# Side-chain choices in a minibinder against an anti-sigma factor

The target is an anti-sigma factor from Actinomycetes, possibly a single domain of it.

Target sequence: MAWTRQDQPQQAGTTEPRPDVELRLPAESVYAAVVRTTAAGLAARLDFTIDDIEDLRIAMSEATALVIPTADPGSDVFCRFTFGPGAGLLTVEIEAETTDEPTLDPNGFAWQVLDTLAQDASARSGDGRFAIRFTVRSQLAPQMSGPDR

The starting design is a minibinder of 69 residues: LSPREKEREKRKVVAQLGRLTAAFEQAVADILNDDSLGGVEKAEAVAHARYLFGALVRKFYRMYEALSQ

A model of the two together, with the target as the first chain:
């Protein structure tokens, strides 16, 4: 079984959103630090606490470790960040191009770490892609976001 | 939560910790048996796994304490 516990938690009736930030990187572990640093910067703007950012960094590390090795040689990995819905949420998707359909071990340590730290962690495989998606939430009671945009 | 619901949630936390512990032990064994890794690489991988496990145990402990109040 490739899927783990994922309901379809996105807002019903919402237009398929573009990610708010997208990174395309070579599918090599040396670039995982760029992804983690970007996630931390985004989370800091969302009133994530230091503990929330630590959890996010760990989740990013485990998710990249699960996805990057599945990628086809010479291919790219895409990392997508979406804010919301609601205050204090950051949704991350990490996707590799792969001709294999990797098998995620739901009892493996990396998955258990990710699943513990994040909300709604899920994996999908098919159509030449393998991806992990998860959501992290700020512990603070985020105020209604009125961005000075 | 009611007291009965809190006790149920506490048992779930303990069960989750048990599964995490088993996964951690297996991960360490796999690292140590991986002939593609040198001794330094094994030590670093085990230290990283230990760090992650410790962080999660502390998180489970806080969850358990919150349910006991």
């Amino acid at each position: 079984m490739a899927w783990t516990r994922q309901d379809q938690p996105q807002q019903a009736g919402t237009t398929e959103p573009r990610p708010d930030v997208e990174l395309r990187l070579p599918a090599e572990s040396v670039y995982a630090a760029v992804v983690r640093t970007t996630a931390a910067g985004l989370a800091a703007r969302l009133d994530f606490t230091i503990d929330d950012i630590e959890d996010l960094r760990i989740a990013m590390s485990e998710a990249t470790a699960l996805v990057i090795p599945t990628a086809d040689p010479g291919s790219d990995v895409f990392c997508r960040f979406t804010f919301g819905p609601g205050a204090g949420l950051l949704t991350v998707e990490i996707e590799a191009e792969t001709t294999d359909e990797p098998t995620l071990d739901p009892n493996g340590f990396a998955w258990q770490v990710l699943d513990t730290l994040a909300q709604d962690a899920s994996a999908r495989s098919g159509d030449g892609r393998f991806a992990i998606r998860f959501t992290v939430r700020s512990q603070l009671a985020p105020q209604m976001s009125g961005p000075d945009r | 939560l009611s007291p009965r619901e809190k006790e149920r949630e506490k048992r779930k936390v303990v069960a989750q910790l048990g599964r995490l512990t088993a996964a951690f032990e297996q991960a360490v064994a796999d690292i140590l048996n991986d002939d593609s890794l040198g001794g330094v690489e094994k030590a670093e991988a085990v230290a990283h796994a230990r760090y992650l496990f410790g962080a999660l145990v502390r998180k489970f402990y806080r969850m358990y304490e919150a349910l006991s109040q």

The site on the target is largely helical. It combines the hydrophobic I58, F109, V113 and L117 with the polar Q112 and T116 and charged residues that include E54, D55, R57 and E62.

At the start, L20, A23, F24 and A27 on the binder's first helix gather around target F109. On its second helix, Y51 hydrogen-bonds to target E54, K59 forms a salt bridge with target D55, and L52, L56 and F60 supply nonpolar contacts.

All complexes here are models, so structures and outcomes alike are computed, not measured. Each variant is made from and compared with the current lead, initially the starting design.

## H48L

What happens when leucine replaces H48 on the binder's second helix?

The calculation disfavors the variant. H48 only grazes target S61 and E62, and with leucine the binder cannot be placed reliably. A nonpolar side chain may be a poor neighbor for these polar residues.

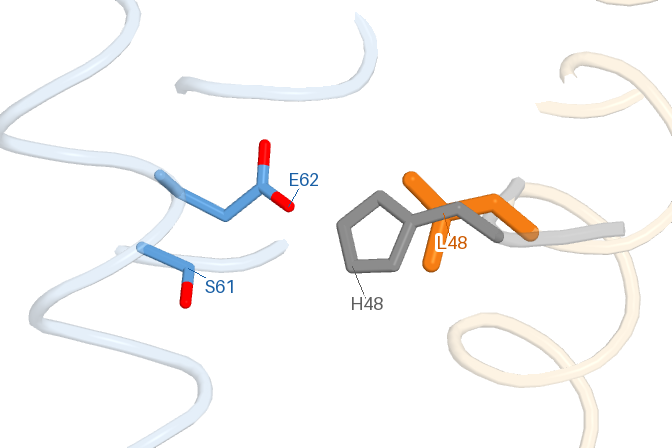
H48L beside target S61 and E62, with the old side chain gray, the new one orange and target residues blue. The close-ups each come from a single predicted structure, whose polar contacts are dashed; the description keeps to bonds found in a majority of the models.

## H48I

How does isoleucine fare at the same position?

It comes out behind in the prediction, and its docking is uncertain. Both aliphatic replacements lose to histidine, which suggests that polarity is useful beside target S61 and E62.

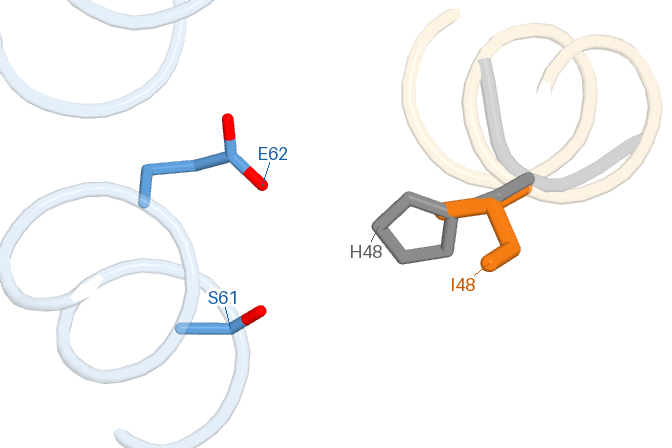
H48I overlaid on the current lead's pose, with target S61 and E62.

## A49M

What does methionine do in place of binder A49?

The modelled interface deteriorates. Alanine brushes target F109, whereas the methionine variant has no dependable placement. The contacts do not reveal why.

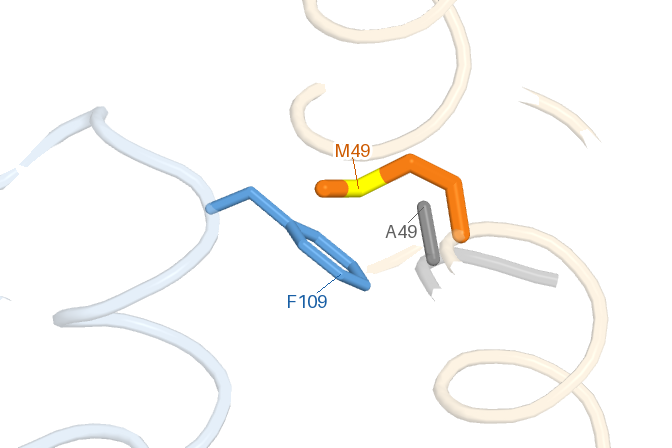
A49M with target F109.

## F53Y

What follows from adding a hydroxyl to binder F53?

The modelled interface improves, and F53Y is carried forward. Either ring makes only glancing contact with target F109 from the second helix, so the contacts leave the gain unexplained.

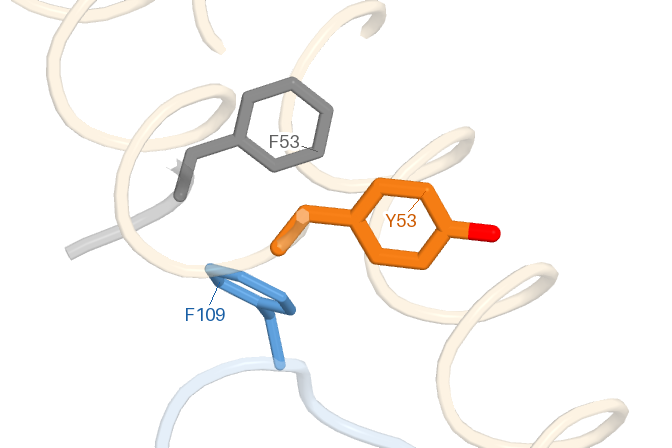
F53Y with target F109.

## L52F

How does an aromatic ring perform at binder position 52?

It is far inferior by the score. Leucine rests against target I58 and F109, while phenylalanine yields no convincing complex. The larger, rigid ring probably fits poorly between them.

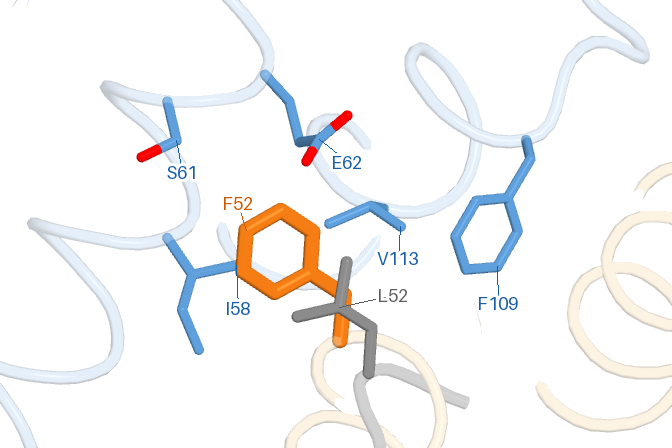
L52F among target I58, S61, E62, F109 and V113.

## K59M

What is the effect of exchanging binder K59 for methionine?

The calculation strongly disfavors it. Lysine pairs its charge with target D55 and lies against target L117. Methionine keeps a long chain but cannot form the salt bridge, a likely reason that the binder's position becomes uncertain.

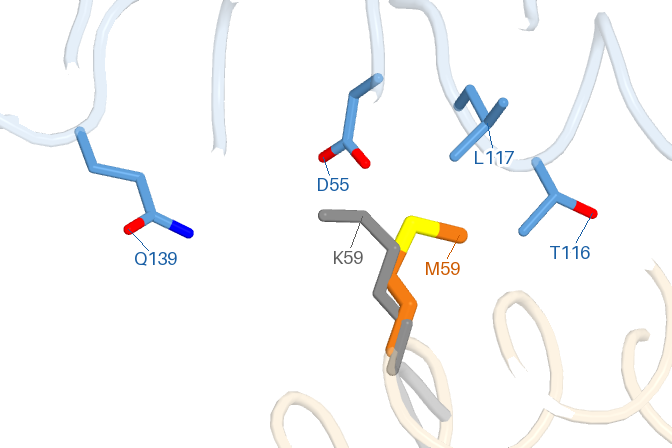
K59M overlaid on the current lead's pose, with target D55, T116, L117 and Q139.

## A23E

How does glutamate compare with A23 on the binder's first helix?

It comes out far behind. Alanine sits against target F109 and Q112, and no reliable arrangement emerges with glutamate. A longer, charged side chain may crowd this spot and be costly to shield from water.

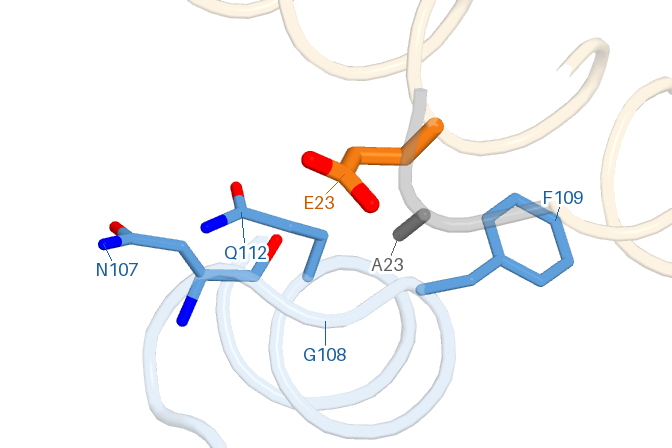
A23E with target N107, G108, F109 and Q112.

## L56A

What happens when binder L56 is shortened to alanine?

The modelled interface improves greatly, and L56A joins F53Y in the current lead. Leucine contacts target V113, T116 and L117, while alanine keeps only T116.

New contacts appear elsewhere, however. Binder Q16 hydrogen-bonds to the backbone of target D115, binder L20 reaches target V113, and binder Y51 meets target I58. The smaller residue plausibly lets both helices settle better, so a side chain with contacts of its own can still hinder the whole interface.

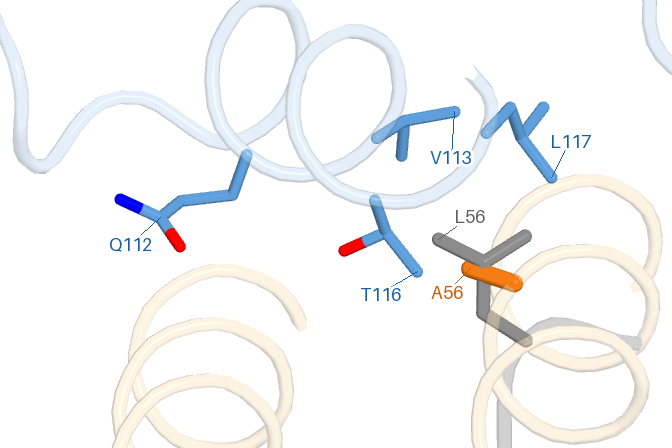
L56A with target Q112, V113, T116 and L117.

## A56T

Where does threonine at binder position 56 rank?

It falls far behind in the prediction. Alanine lies against target T116, but the threonine variant cannot be docked with confidence. Together with the leucine result, this suggests that space is limited. Threonine is also less suited to a helix than alanine.

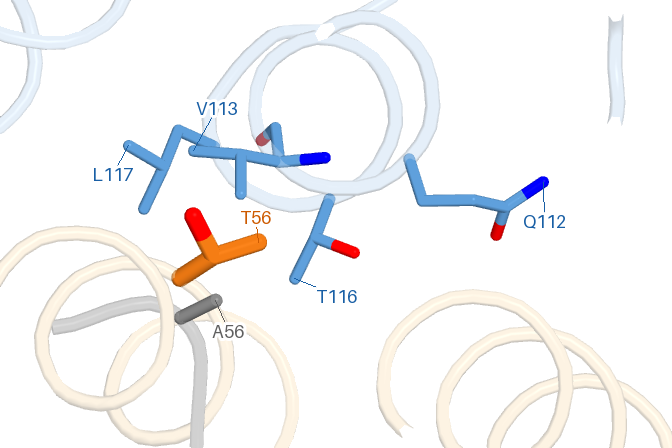
A56T overlaid on the current lead's pose, with target Q112, V113, T116 and L117.

## A23E alongside L56A

What does the A23E mutation do now that the binder carries A56?

It is again strongly disfavored. Alanine's contacts with target F109 and Q112 give way to an uncertain complex, so the apparent need for a small or uncharged residue holds in both backgrounds.

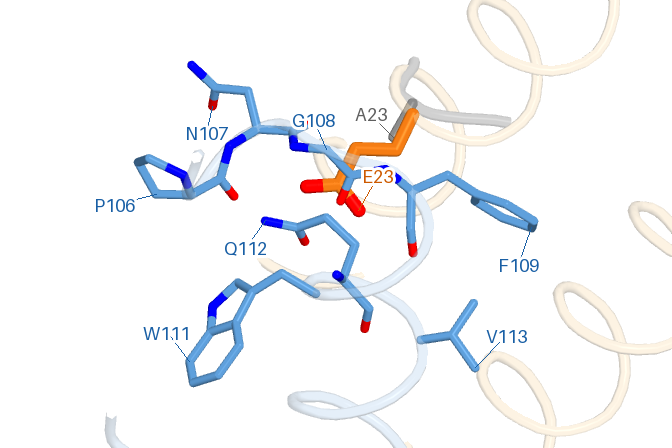
A23E overlaid on the current lead's pose, with target residues including F109, W111 and Q112.

## F60L

How does leucine serve in place of binder F60?

The calculation favors it, and F60L is added to the current lead. Phenylalanine only skims target T116, whereas leucine nestles against it. The smaller, more adaptable side chain seems to fit this part of the surface better.

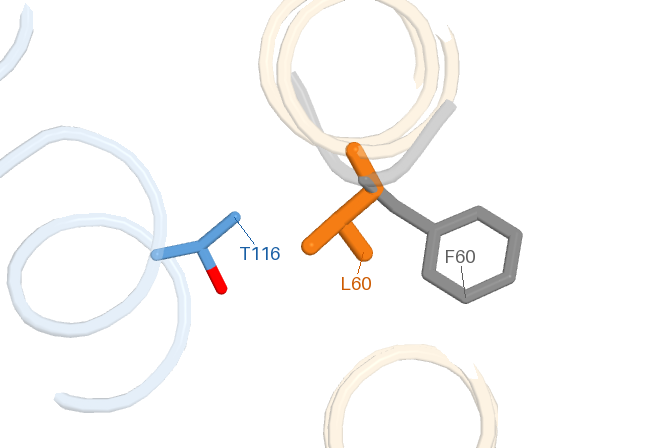
F60L with target T116.

## Y51K

What comes of replacing binder Y51 with lysine?

The prediction is about level, and the current lead keeps tyrosine. Y51 hydrogen-bonds to target E54 and R57 and leans on target I58, while lysine makes no lasting contact. Why that loss costs so little is unclear from the contacts.

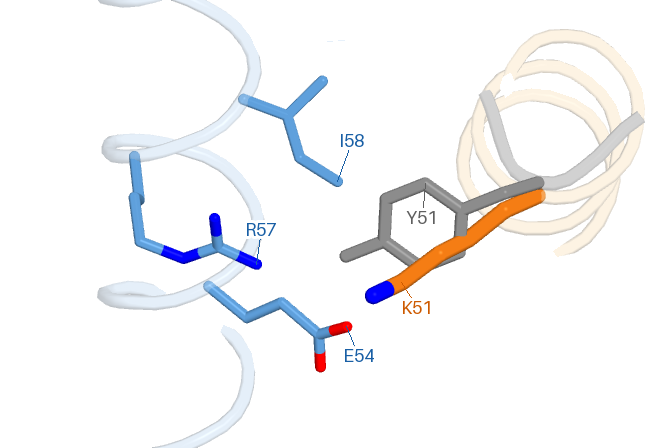
Y51K with target E54, R57 and I58.

## E25K

What does reversing the charge of binder E25 do?

The variant is far inferior by the score. E25, on the first helix, has no persistent contact with the target, yet lysine leaves the complex poorly defined. Direct contacts offer no explanation, though altered electrostatics within the binder are one possibility.

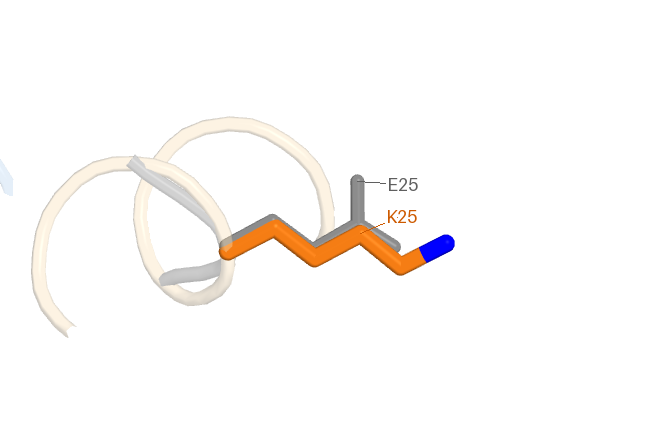
E25K overlaid on the current lead's pose, with no target residue near enough to draw.

## L20I

How does isoleucine compare with binder L20?

The two are roughly tied in the calculation, so leucine stays. Both contact target F109, Q112 and V113, suggesting that this position tolerates different branching when size and hydrophobicity are preserved.

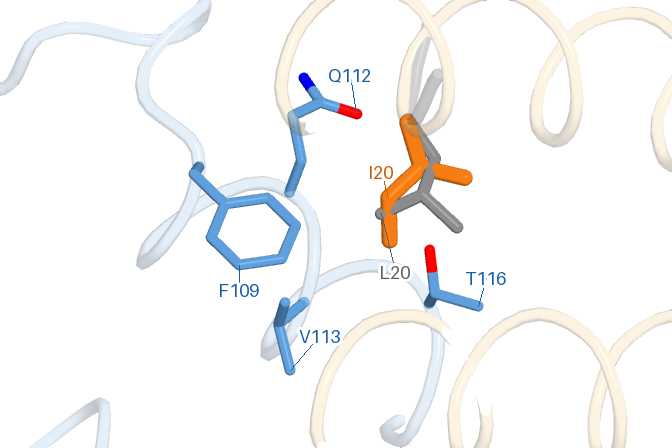
L20I with target F109, Q112, V113 and T116.

## A49M alongside F53Y, L56A and F60L

How does the A49M mutation fare in this background?

The outcome is essentially unchanged, and alanine is retained. Methionine turns a light touch on target F109 into fuller packing without a predicted benefit. Since the same mutation is disfavored in the starting design, its effect appears to depend on the rest of the binder.

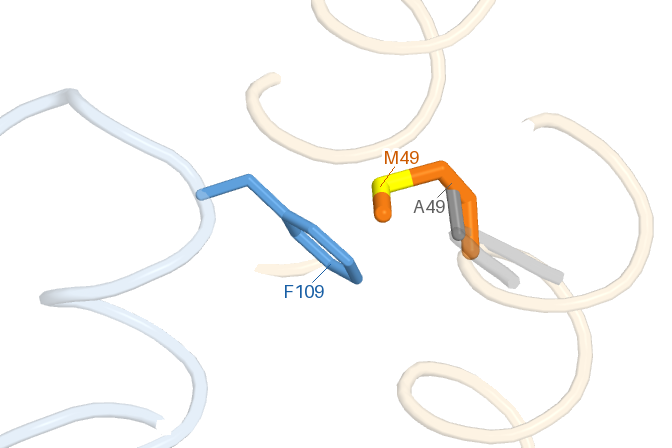
A49M with target F109.

## L52K

What happens when binder L52 becomes lysine?

The modelled interface deteriorates sharply. In the current lead, leucine contacts target E62 and F109, while lysine gives no trustworthy placement. Pairing with target E62 is chemically conceivable, but burying a charge among the nearby hydrophobic residues probably costs more.

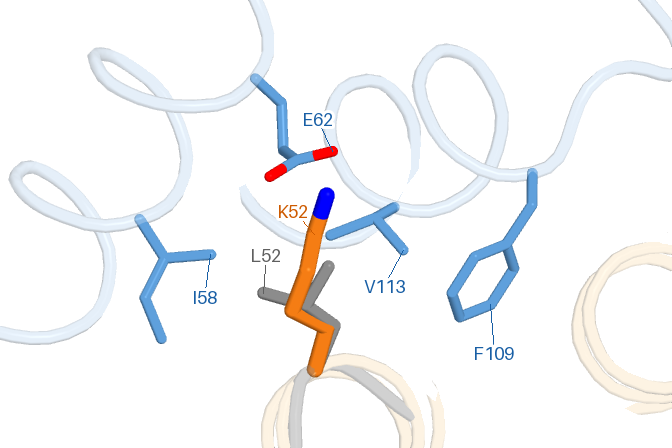
L52K overlaid on the current lead's pose, with target I58, E62, F109 and V113.

## L20H

What is the result of histidine at binder position 20?

The variant comes out far behind. Leucine lies against target F109, Q112 and V113, but with histidine the docking is unresolved. Because isoleucine is tolerated, the polarity or flat shape of the ring is the likely problem.

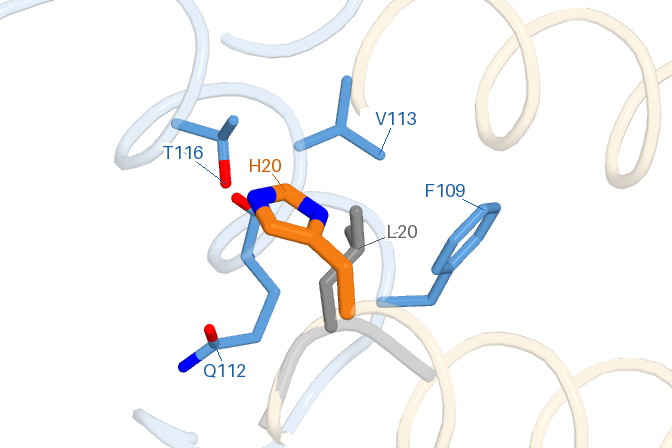
L20H overlaid on the current lead's pose, with target F109, Q112, V113 and T116.

## L52Y

How does tyrosine perform in place of binder L52?

The calculation disfavors it heavily. No dependable complex replaces the one in which leucine meets target E62 and F109. This echoes phenylalanine and suggests that a hydroxyl does not make up for aromatic bulk.

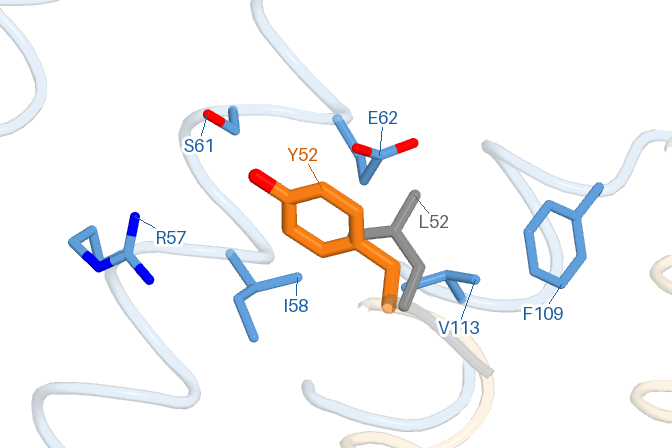
L52Y overlaid on the current lead's pose, with target residues including I58, E62, F109 and V113.

## L52M

Where does methionine at binder position 52 rank?

It is inferior by the score, so leucine remains. Methionine keeps the contacts with target E62 and F109 and adds target I58 and V113. Its flexible, uncharged chain may be easier to accommodate than a ring or lysine, yet costlier to hold still than leucine. Wider contact does not guarantee a better prediction.

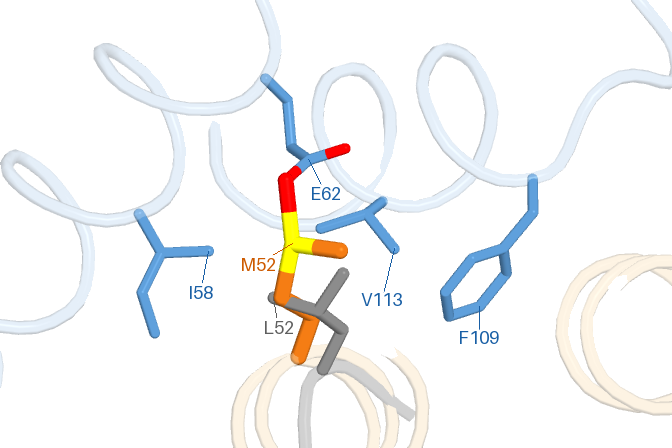
L52M with target I58, E62, F109 and V113.

## The resulting design

The best design overall carries F53Y, L56A and F60L, and comes out far ahead of the start, with a confidently predicted interface.

Its sequence is: LSPREKEREKRKVVAQLGRLTAAFEQAVADILNDDSLGGVEKAEAVAHARYLYGAAVRKLYRMYEALSQ

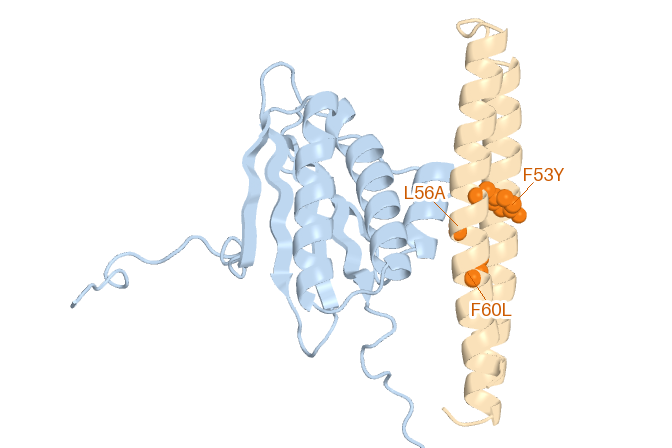
The whole final complex, with the target pale blue, the binder pale orange and the side chains that differ from the start as orange spheres.

## What this target wants from a binder

The predictions favor a largely nonpolar surround for target F109, built from binder L20, A23, F24 and A27 on the first helix and L52 and Y53 on the second. Position 20 accepts leucine or isoleucine, position 52 does best with leucine among the residues tried, and position 53 prefers tyrosine to phenylalanine. Facing target T116, modest size is favored, with alanine at binder position 56 and leucine at 60, while binder Q16 adds a hydrogen bond.

Polar contacts complete the modelled interface. Binder K59 and R62 form salt bridges with target D55, and K59 also lies along target L117 and hydrogen-bonds to its backbone. Binder Y51 hydrogen-bonds to target E54 and R57, although lysine there fares about as well.

In the binder, the predictions argue most strongly against aromatic rings or lysine at 52, leucine or threonine at 56, glutamate at 23, histidine at 20 and uncharged methionine at 59. They also favor keeping H48 over an aliphatic residue and E25 over lysine, even though these positions have little or no contact with the target.